Mutations in a minibinder designed against pirin

The target is pirin from Actinomycetes, possibly a single domain of it: MTAPHAVADASPGEILLEEFMAPLGLSQNALGRALRVPPRRINEIVHGNRSITPDTALRLARYFGTSAQFWLGIQQNYDLATSQRALGELLDDISPHPGIAA

The starting minibinder is: SLPEFKMRLFRLGVKVLVIYFQGGPVGEAEREMDELIEELEEFKDEVEDPDEKEKAQKLIDYAKHLHEVLEEKREEMERAARRTGDFAALR

In silico complex, binder last:
């Protein structure tokens, strides 16, 4: 088994590769066959070039015994963190709605 | 056996990841990990094959890493619980 560097910093593809595929000895081709998707989809997810969509999340959930929400949640958390870093201080230029922030 | 330990660690590892990203009963998972580590240490001490000992040690090292992830999450949740008074997730 291969330990991740830090789970908080891991991409969804790293979680899939390191925490699911590697411990079970699953190749990308084998997972592609198991999920009934082209292996290229698995390859792109693992390398961070493709997001986990609801379609993929449902297939992963069925196969690995998680919820689909688990996969979508780690993708969402990763996307939010990435966007927050890219936006930086730009969000400070947006004032909360006065009636909501009161 | 080593294959049975690997599957138990995998299942518990998934539980740890769910708790880390979505919340959940962190104390229960910590106790389960403590038990698994103890059993793995006993297994490692009983086997004589050096290759099996090394494989068992790698599982122990990974389980300890996951336990540290849980401890970090529990401390975060304890700080939040003190602010709100809701300790249910820590049991």
């Amino acid at each position: 088994m291969t330990a991740p560097h830090a789970v908080a910093d891991a991409s969804p593809g790293e979680i899939l590769l390191e925490e699911f595929m590697a411990p079970l000895g699953l190749s990308q081709n084998a997972l592609g066959r198991a999920l009934r998707v082209p292996p290229r989809r698995i390859n792109e997810i693992v390398h961070g070039n493709r997001s986990i969509t609801p379609d993929t999340a449902l297939r992963l959930a069925r196969y690995f015994g998680t919820s689909a929400q688990f996969w979508l949640g780690i993708q969402q958390n990763y996307d939010l963190a990435t966007s927050q870093r890219a936006l930086g201080e730009l969000l400070d230029d947006i004032s909360p709605h006065p009636g909501i922030a009161a | 056996s080593l294959p049975e330990f690997k599957m138990r660690l995998f299942r518990l590892g998934v539980k740890v990841l769910v708790i880390y990203f979505q919340g959940g009963p962190v104390g229960e998972a910590e106790r389960e990990m403590d038990e698994l580590i103890e059993e793995l240490e006993e297994f490692k001490d009983e086997v004589e094959d050096p290759d099996e000992k090394e494989k068992a040690q790698k599982l122990i090292d990974y389980a300890k890493h996951l336990h540290e992830v849980l401890e970090e999450k529990r401390e975060e949740m304890e700080r939040a619980a003190r602010r709100t008074g809701d300790f249910a997730a820590l049991r």

All structures and changes in binding described here are computed, not measured.

The first variant changes V to T at binder position 16, and the predicted effect is neutral. This site in helix 1 makes no lasting contact with the target before or after, which may explain why a hydroxyl is tolerated. The starting design remains the running best.

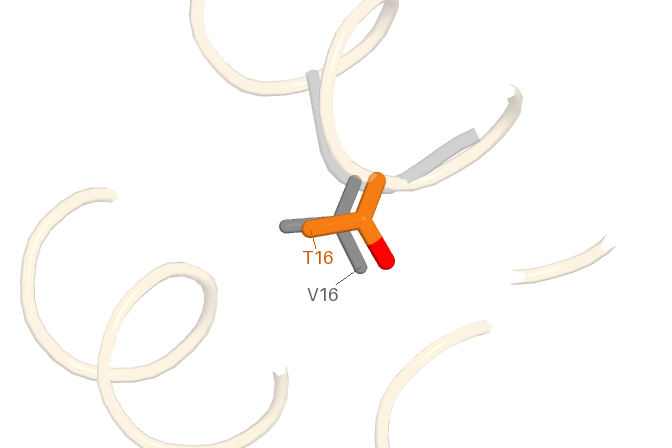
V to T at position 16, old side chain gray and new orange, with no target residue (otherwise blue) near enough to draw. Throughout, dashed lines are the polar contacts of just the one model drawn; the text goes by what most predictions agree on, which may be fewer bonds.

Combining K to E at position 6, M to R at 7, Y to H at 20 and Q to R at 22 is strongly disfavored by the calculation. Beforehand, M7 rests against target L24 and Y20 against target V7 and A8; afterwards, the binder cannot be placed reliably. More polar side chains may suit these nonpolar partners poorly, though no mutation is isolated.

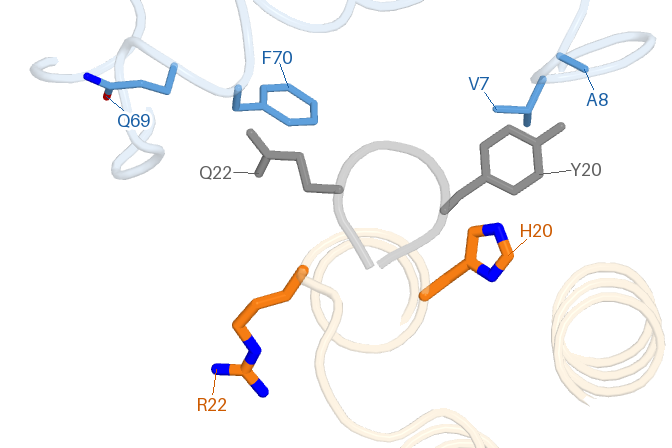
Q to R at 22 and Y to H at 20, overlaid on the earlier pose, with target V7, A8, Q69 and F70.

With K to L at position 6 and Y to S at 62, predicted binding is essentially unchanged. Position 6 goes from grazing target M1 to grazing P23. In helix 3, serine gives up the tyrosine's contact with target M1 and hydrogen bond to E19, suggesting that these are dispensable here. Neither mutation is kept.

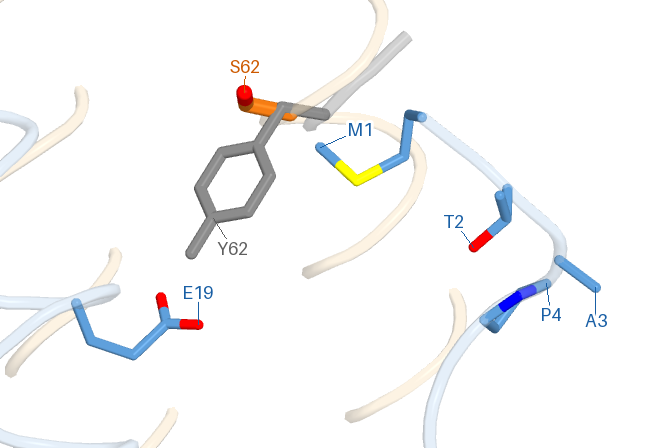
Y to S at 62, with target M1 to P4 and E19.

Changing F to A at position 10 and L to F at 17 is predicted to be deleterious. F10 lies against target F20, P23 and L24, and L17 against target V7, E19 and F70, whereas the variant has no dependable pose. Alanine may leave a hydrophobic patch uncovered, or the new ring may crowd its neighbors.

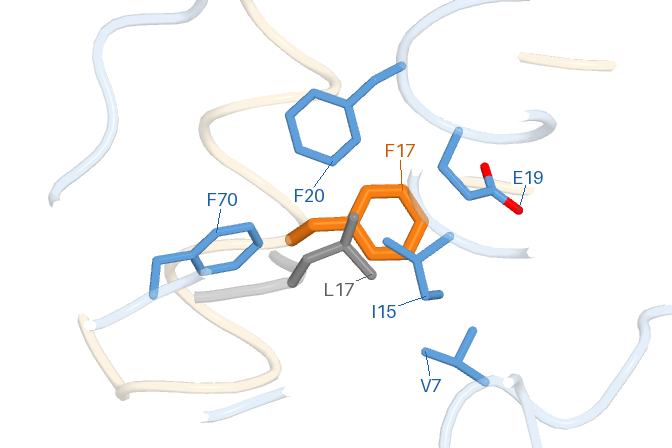
L to F at 17, with target V7, I15, E19, F20 and F70.

Y to F at position 20 is neutral by the calculation and is not retained. Either ring lies against target V7 and A8, so the hydroxyl appears to add little in this design.

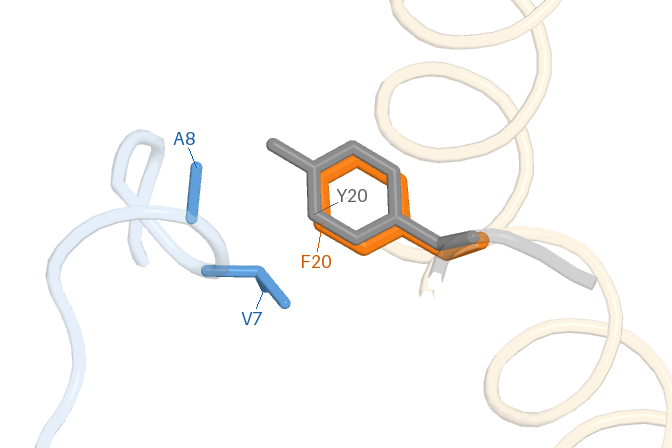
Y to F at 20, with target V7 and A8.

For Q to E at position 22, Y to R at 62, T to S at 84 and D to G at 86, the predicted effect is positive. R62 forms a salt bridge with target E19, hydrogen bonds to its backbone and contacts P23. Pairing a positive charge with this glutamate, which tyrosine only hydrogen bonded, is a plausible but unisolated cause. E22 merely skims the target, and positions 84 and 86 remain unengaged. This variant becomes the running best.

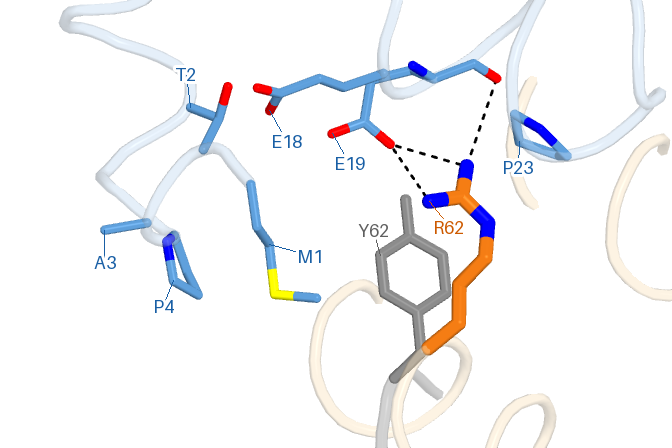
Y to R at 62, with target M1 to P4, E18, E19 and P23.

E to L at position 22 with R to K at 62 is favored by the calculation, and both are carried forward. Leucine settles against target Q69 and F70, which glutamate only brushed, while lysine keeps the salt bridge but sheds arginine's other contacts. Binder F10 gains contact with target P23 and binder F21 with target N77, while binder L17 loses target F20. The added packing may outweigh the losses.

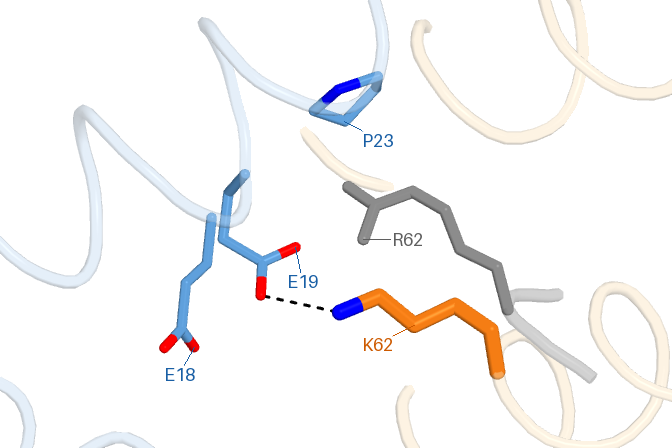
R to K at 62, with target E18, E19 and P23.

A variant with F to Y at position 21, G to L at 23, A to L at 56 and E to R at 75 is much less likely to bind, by the model. Of the original residues, only F21 steadily engages the target, at V7, I74 and N77. A hydroxyl may fit badly there, but without a trustworthy structure the cause stays open.

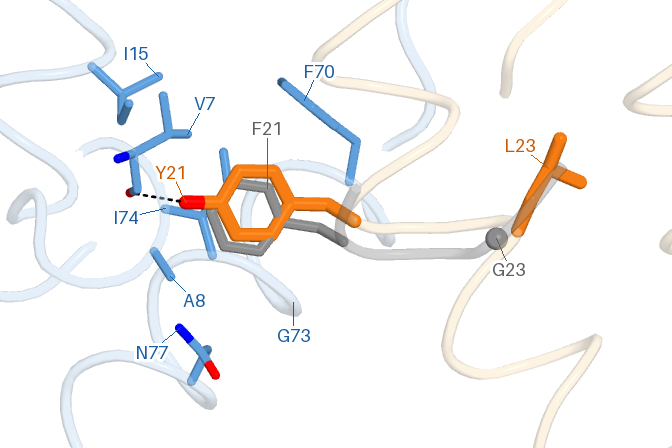
F to Y at 21 and G to L at 23, with target residues including V7, F70, I74 and N77.

M to V at position 7 with F to M at 21 has a strongly negative predicted effect. No reliable arrangement emerges. Valine may be too short to reach target L24 as M7 does, and flexible methionine may be a poor substitute for a flat ring against target V7, I74 and N77.

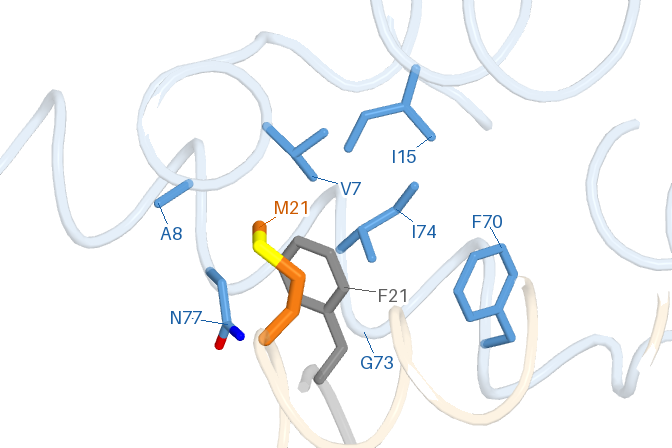
F to M at 21, with target residues including V7, I15, I74 and N77.

V to S at position 26 is predicted to be beneficial and joins the running best. Neither residue at this loop site holds a contact with the target, so direct interactions do not explain the gain. The binder does shift: K62 now meets target P4 and V7, while binder Y20 and F21 leave V7.

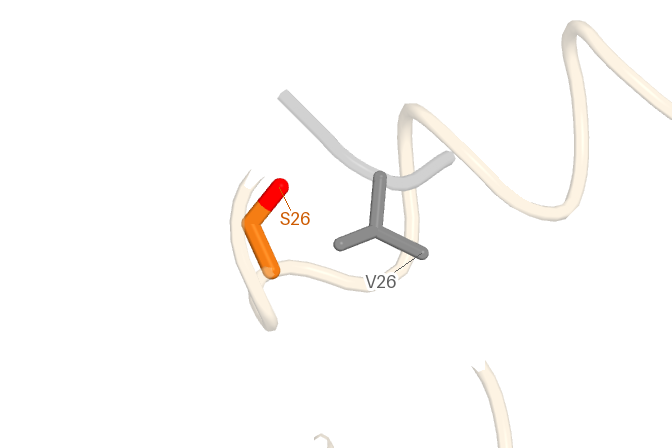
V to S at 26, with the old binder overlaid on the new pose and no target residue near enough to draw.

Together, Y to V at position 20, F to Y at 21, L to E at 22 and F to R at 87 are heavily disfavored by the calculation. In a shifted pose, Y21 hydrogen bonds to the backbone of target V7 and A8, and E22 to target S67. However, position 20 loses target A8, position 22 loses Q69 and F70, and position 87, in helix 4, loses I100. The new hydrogen bonds apparently cannot repay the lost packing.

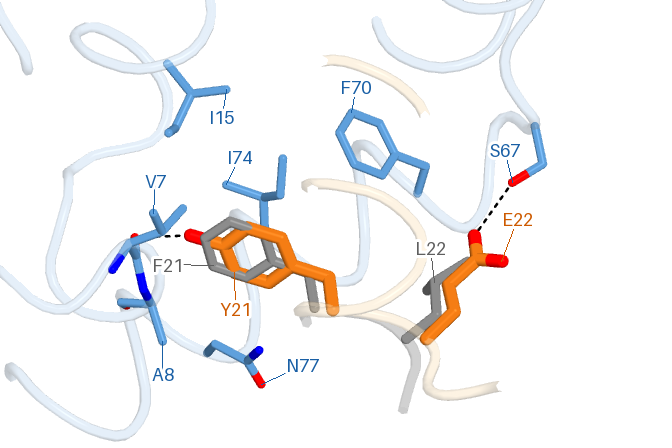
F to Y at 21 and L to E at 22, with target residues including V7, A8, S67 and F70.

F to W at position 10, L to V at 22 and K to N at 62 are predicted to be highly deleterious. Tryptophan keeps the phenylalanine's partners and adds target M1 and a hydrogen bond to the E19 backbone. Yet the binder moves, V22 loses target Q69, M7 leaves target L24, and uncharged N62 forfeits the salt bridge. These losses probably dominate.

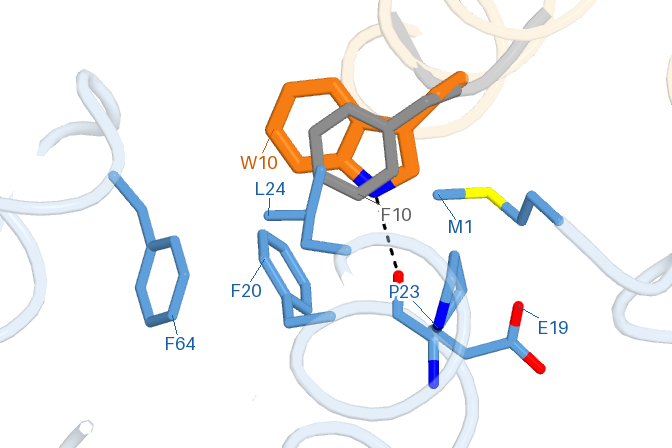
F to W at 10, with target M1, E19, F20, P23, L24 and F64.

The variant with L to E at position 22, E to K at 42, H to E at 65 and L to Y at 66 is less likely to bind, by the model. E22 hydrogen bonds to target S67 and the F70 backbone, and Y66 trades target A8 for a hydrogen bond to E19; position 42 stays unengaged. As the pose shifts, position 65 loses its packing against target P4 and H5, and K62 against P4 and V7. A looser helix 3 may be responsible.

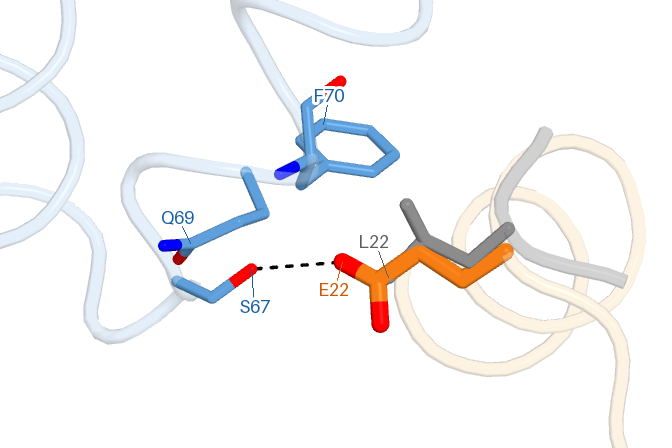
L to E at 22, with target S67, Q69 and F70.

For F to A at position 10, K to W at 62 and F to M at 87, the predicted effect is sharply negative. The complex cannot be modelled with confidence. The variant removes the ring covering target F20, P23 and L24, the charge paired with target E19 and the ring against target I100, and any of these could matter.

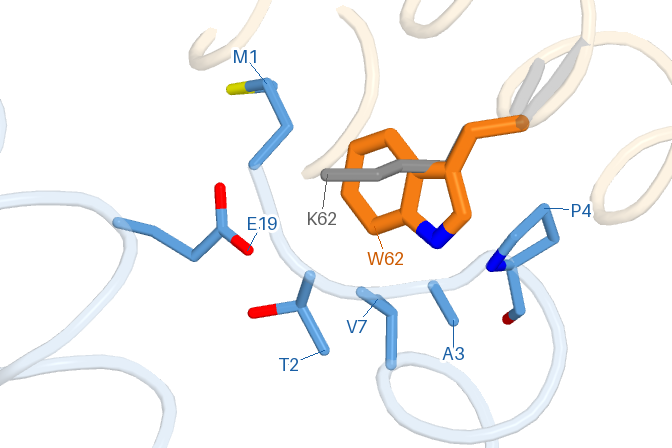
K to W at 62, overlaid on the earlier pose, with target M1 to P4, V7 and E19.

L to E at position 22, K to R at 62 and A to G at 88 make binding far less likely, by the model. E22 hydrogen bonds to target S67 and the F70 backbone, and position 88 remains unengaged. The binder shifts, leaving R62 with only the salt bridge and parting binder F21 from target N77 and H65 from target P4. That displacement may account for the decline.

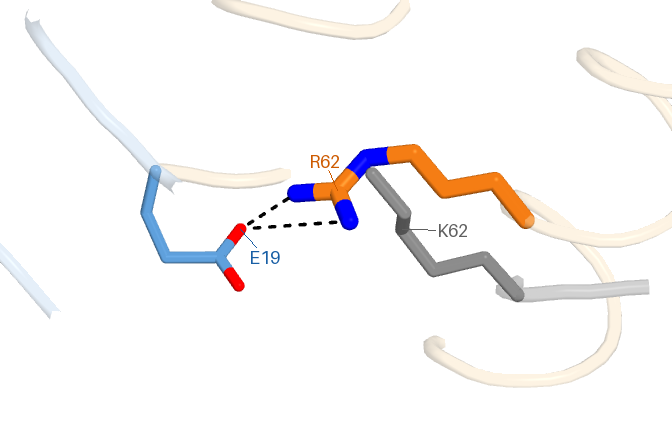
K to R at 62, with target E19 and the old binder overlaid on the new pose.

M to W at position 7, V to M at 18 and Y to W at 20 are strongly disfavored by the calculation. The original residues meet target L24, F70 and A8, respectively, and the variant finds no convincing placement. Each replacement is larger, so helix 1 may no longer fit.

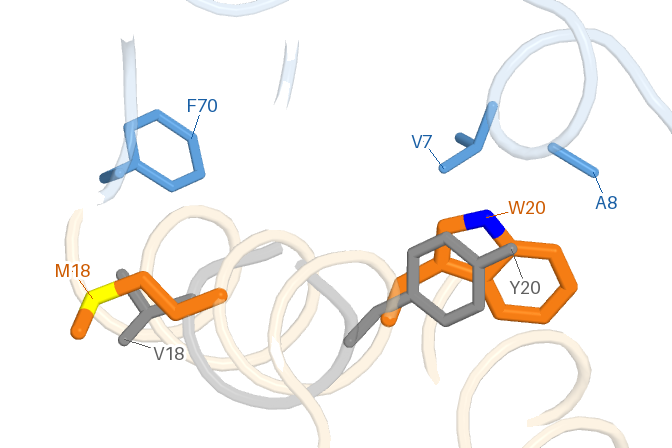
Y to W at 20 and V to M at 18, with target V7, A8 and F70.

L to E at position 22, G to V at 23 and K to R at 62 are predicted to be highly beneficial, and all are kept. E22 hydrogen bonds to target S67 while preserving contact with Q69 and F70. R62 retains target P4, V7 and the E19 salt bridge, and adds M1 and T2, hydrogen bonding to the latter's backbone. Binder F21 gains target F70, and L66 gains target V7. The same mutations at 22 and 62 fared badly alongside A to G at 88, so the difference lies in adding V23, keeping A88, or both. V23 has no steady target contact, but replacing flexible glycine may stabilize helix 1.

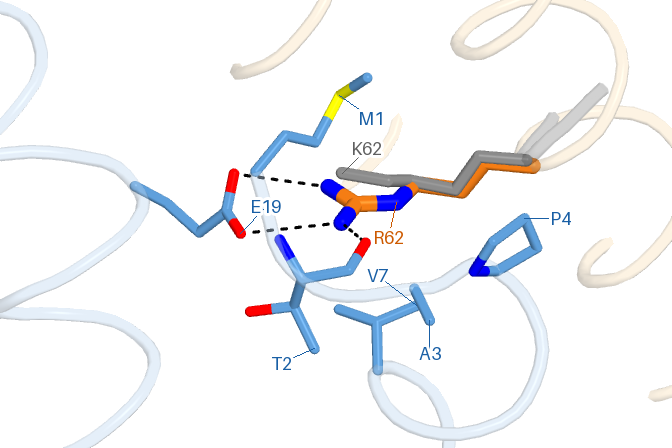
K to R at 62, with target M1 to P4, V7 and E19.

This variant is the overall best, with a confidently modelled interface and far better predicted binding than the start: SLPEFKMRLFRLGVKVLVIYFEVGPSGEAEREMDELIEELEEFKDEVEDPDEKEKAQKLIDRAKHLHEVLEEKREEMERAARRSGGFAALR

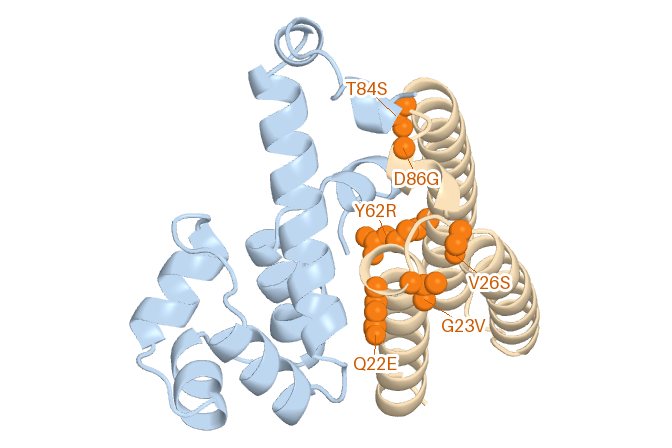
The final complex, with the target pale blue, the binder pale orange and side chains that differ from the start as orange spheres.

Against this target, the predictions favor a hydrophobic face on binder helix 1: M7, F10 and V14 over target F20, P23 and L24; L17 and V18 against target F70; tyrosine or phenylalanine at 20 beside target A8; and F21 against target I15, F70, I74 and N77. At position 22 they favor packing against target Q69 and F70, by leucine or, in a suitable context, by a glutamate that also reaches S67. They also favor a long, positive side chain at 62 paired with target E19, with binder H65 and L66 against the target's N-terminal helix and F87 against target I100. Sites outside the interface, such as binder S26 and possibly V23, can help indirectly.

The calculation disfavors variants that remove the rings at 10 or 21, add a hydroxyl at 21, enlarge several helix 1 residues at once, or trade packing for hydrogen bonds, although each of these warnings rests on mutations made in combination.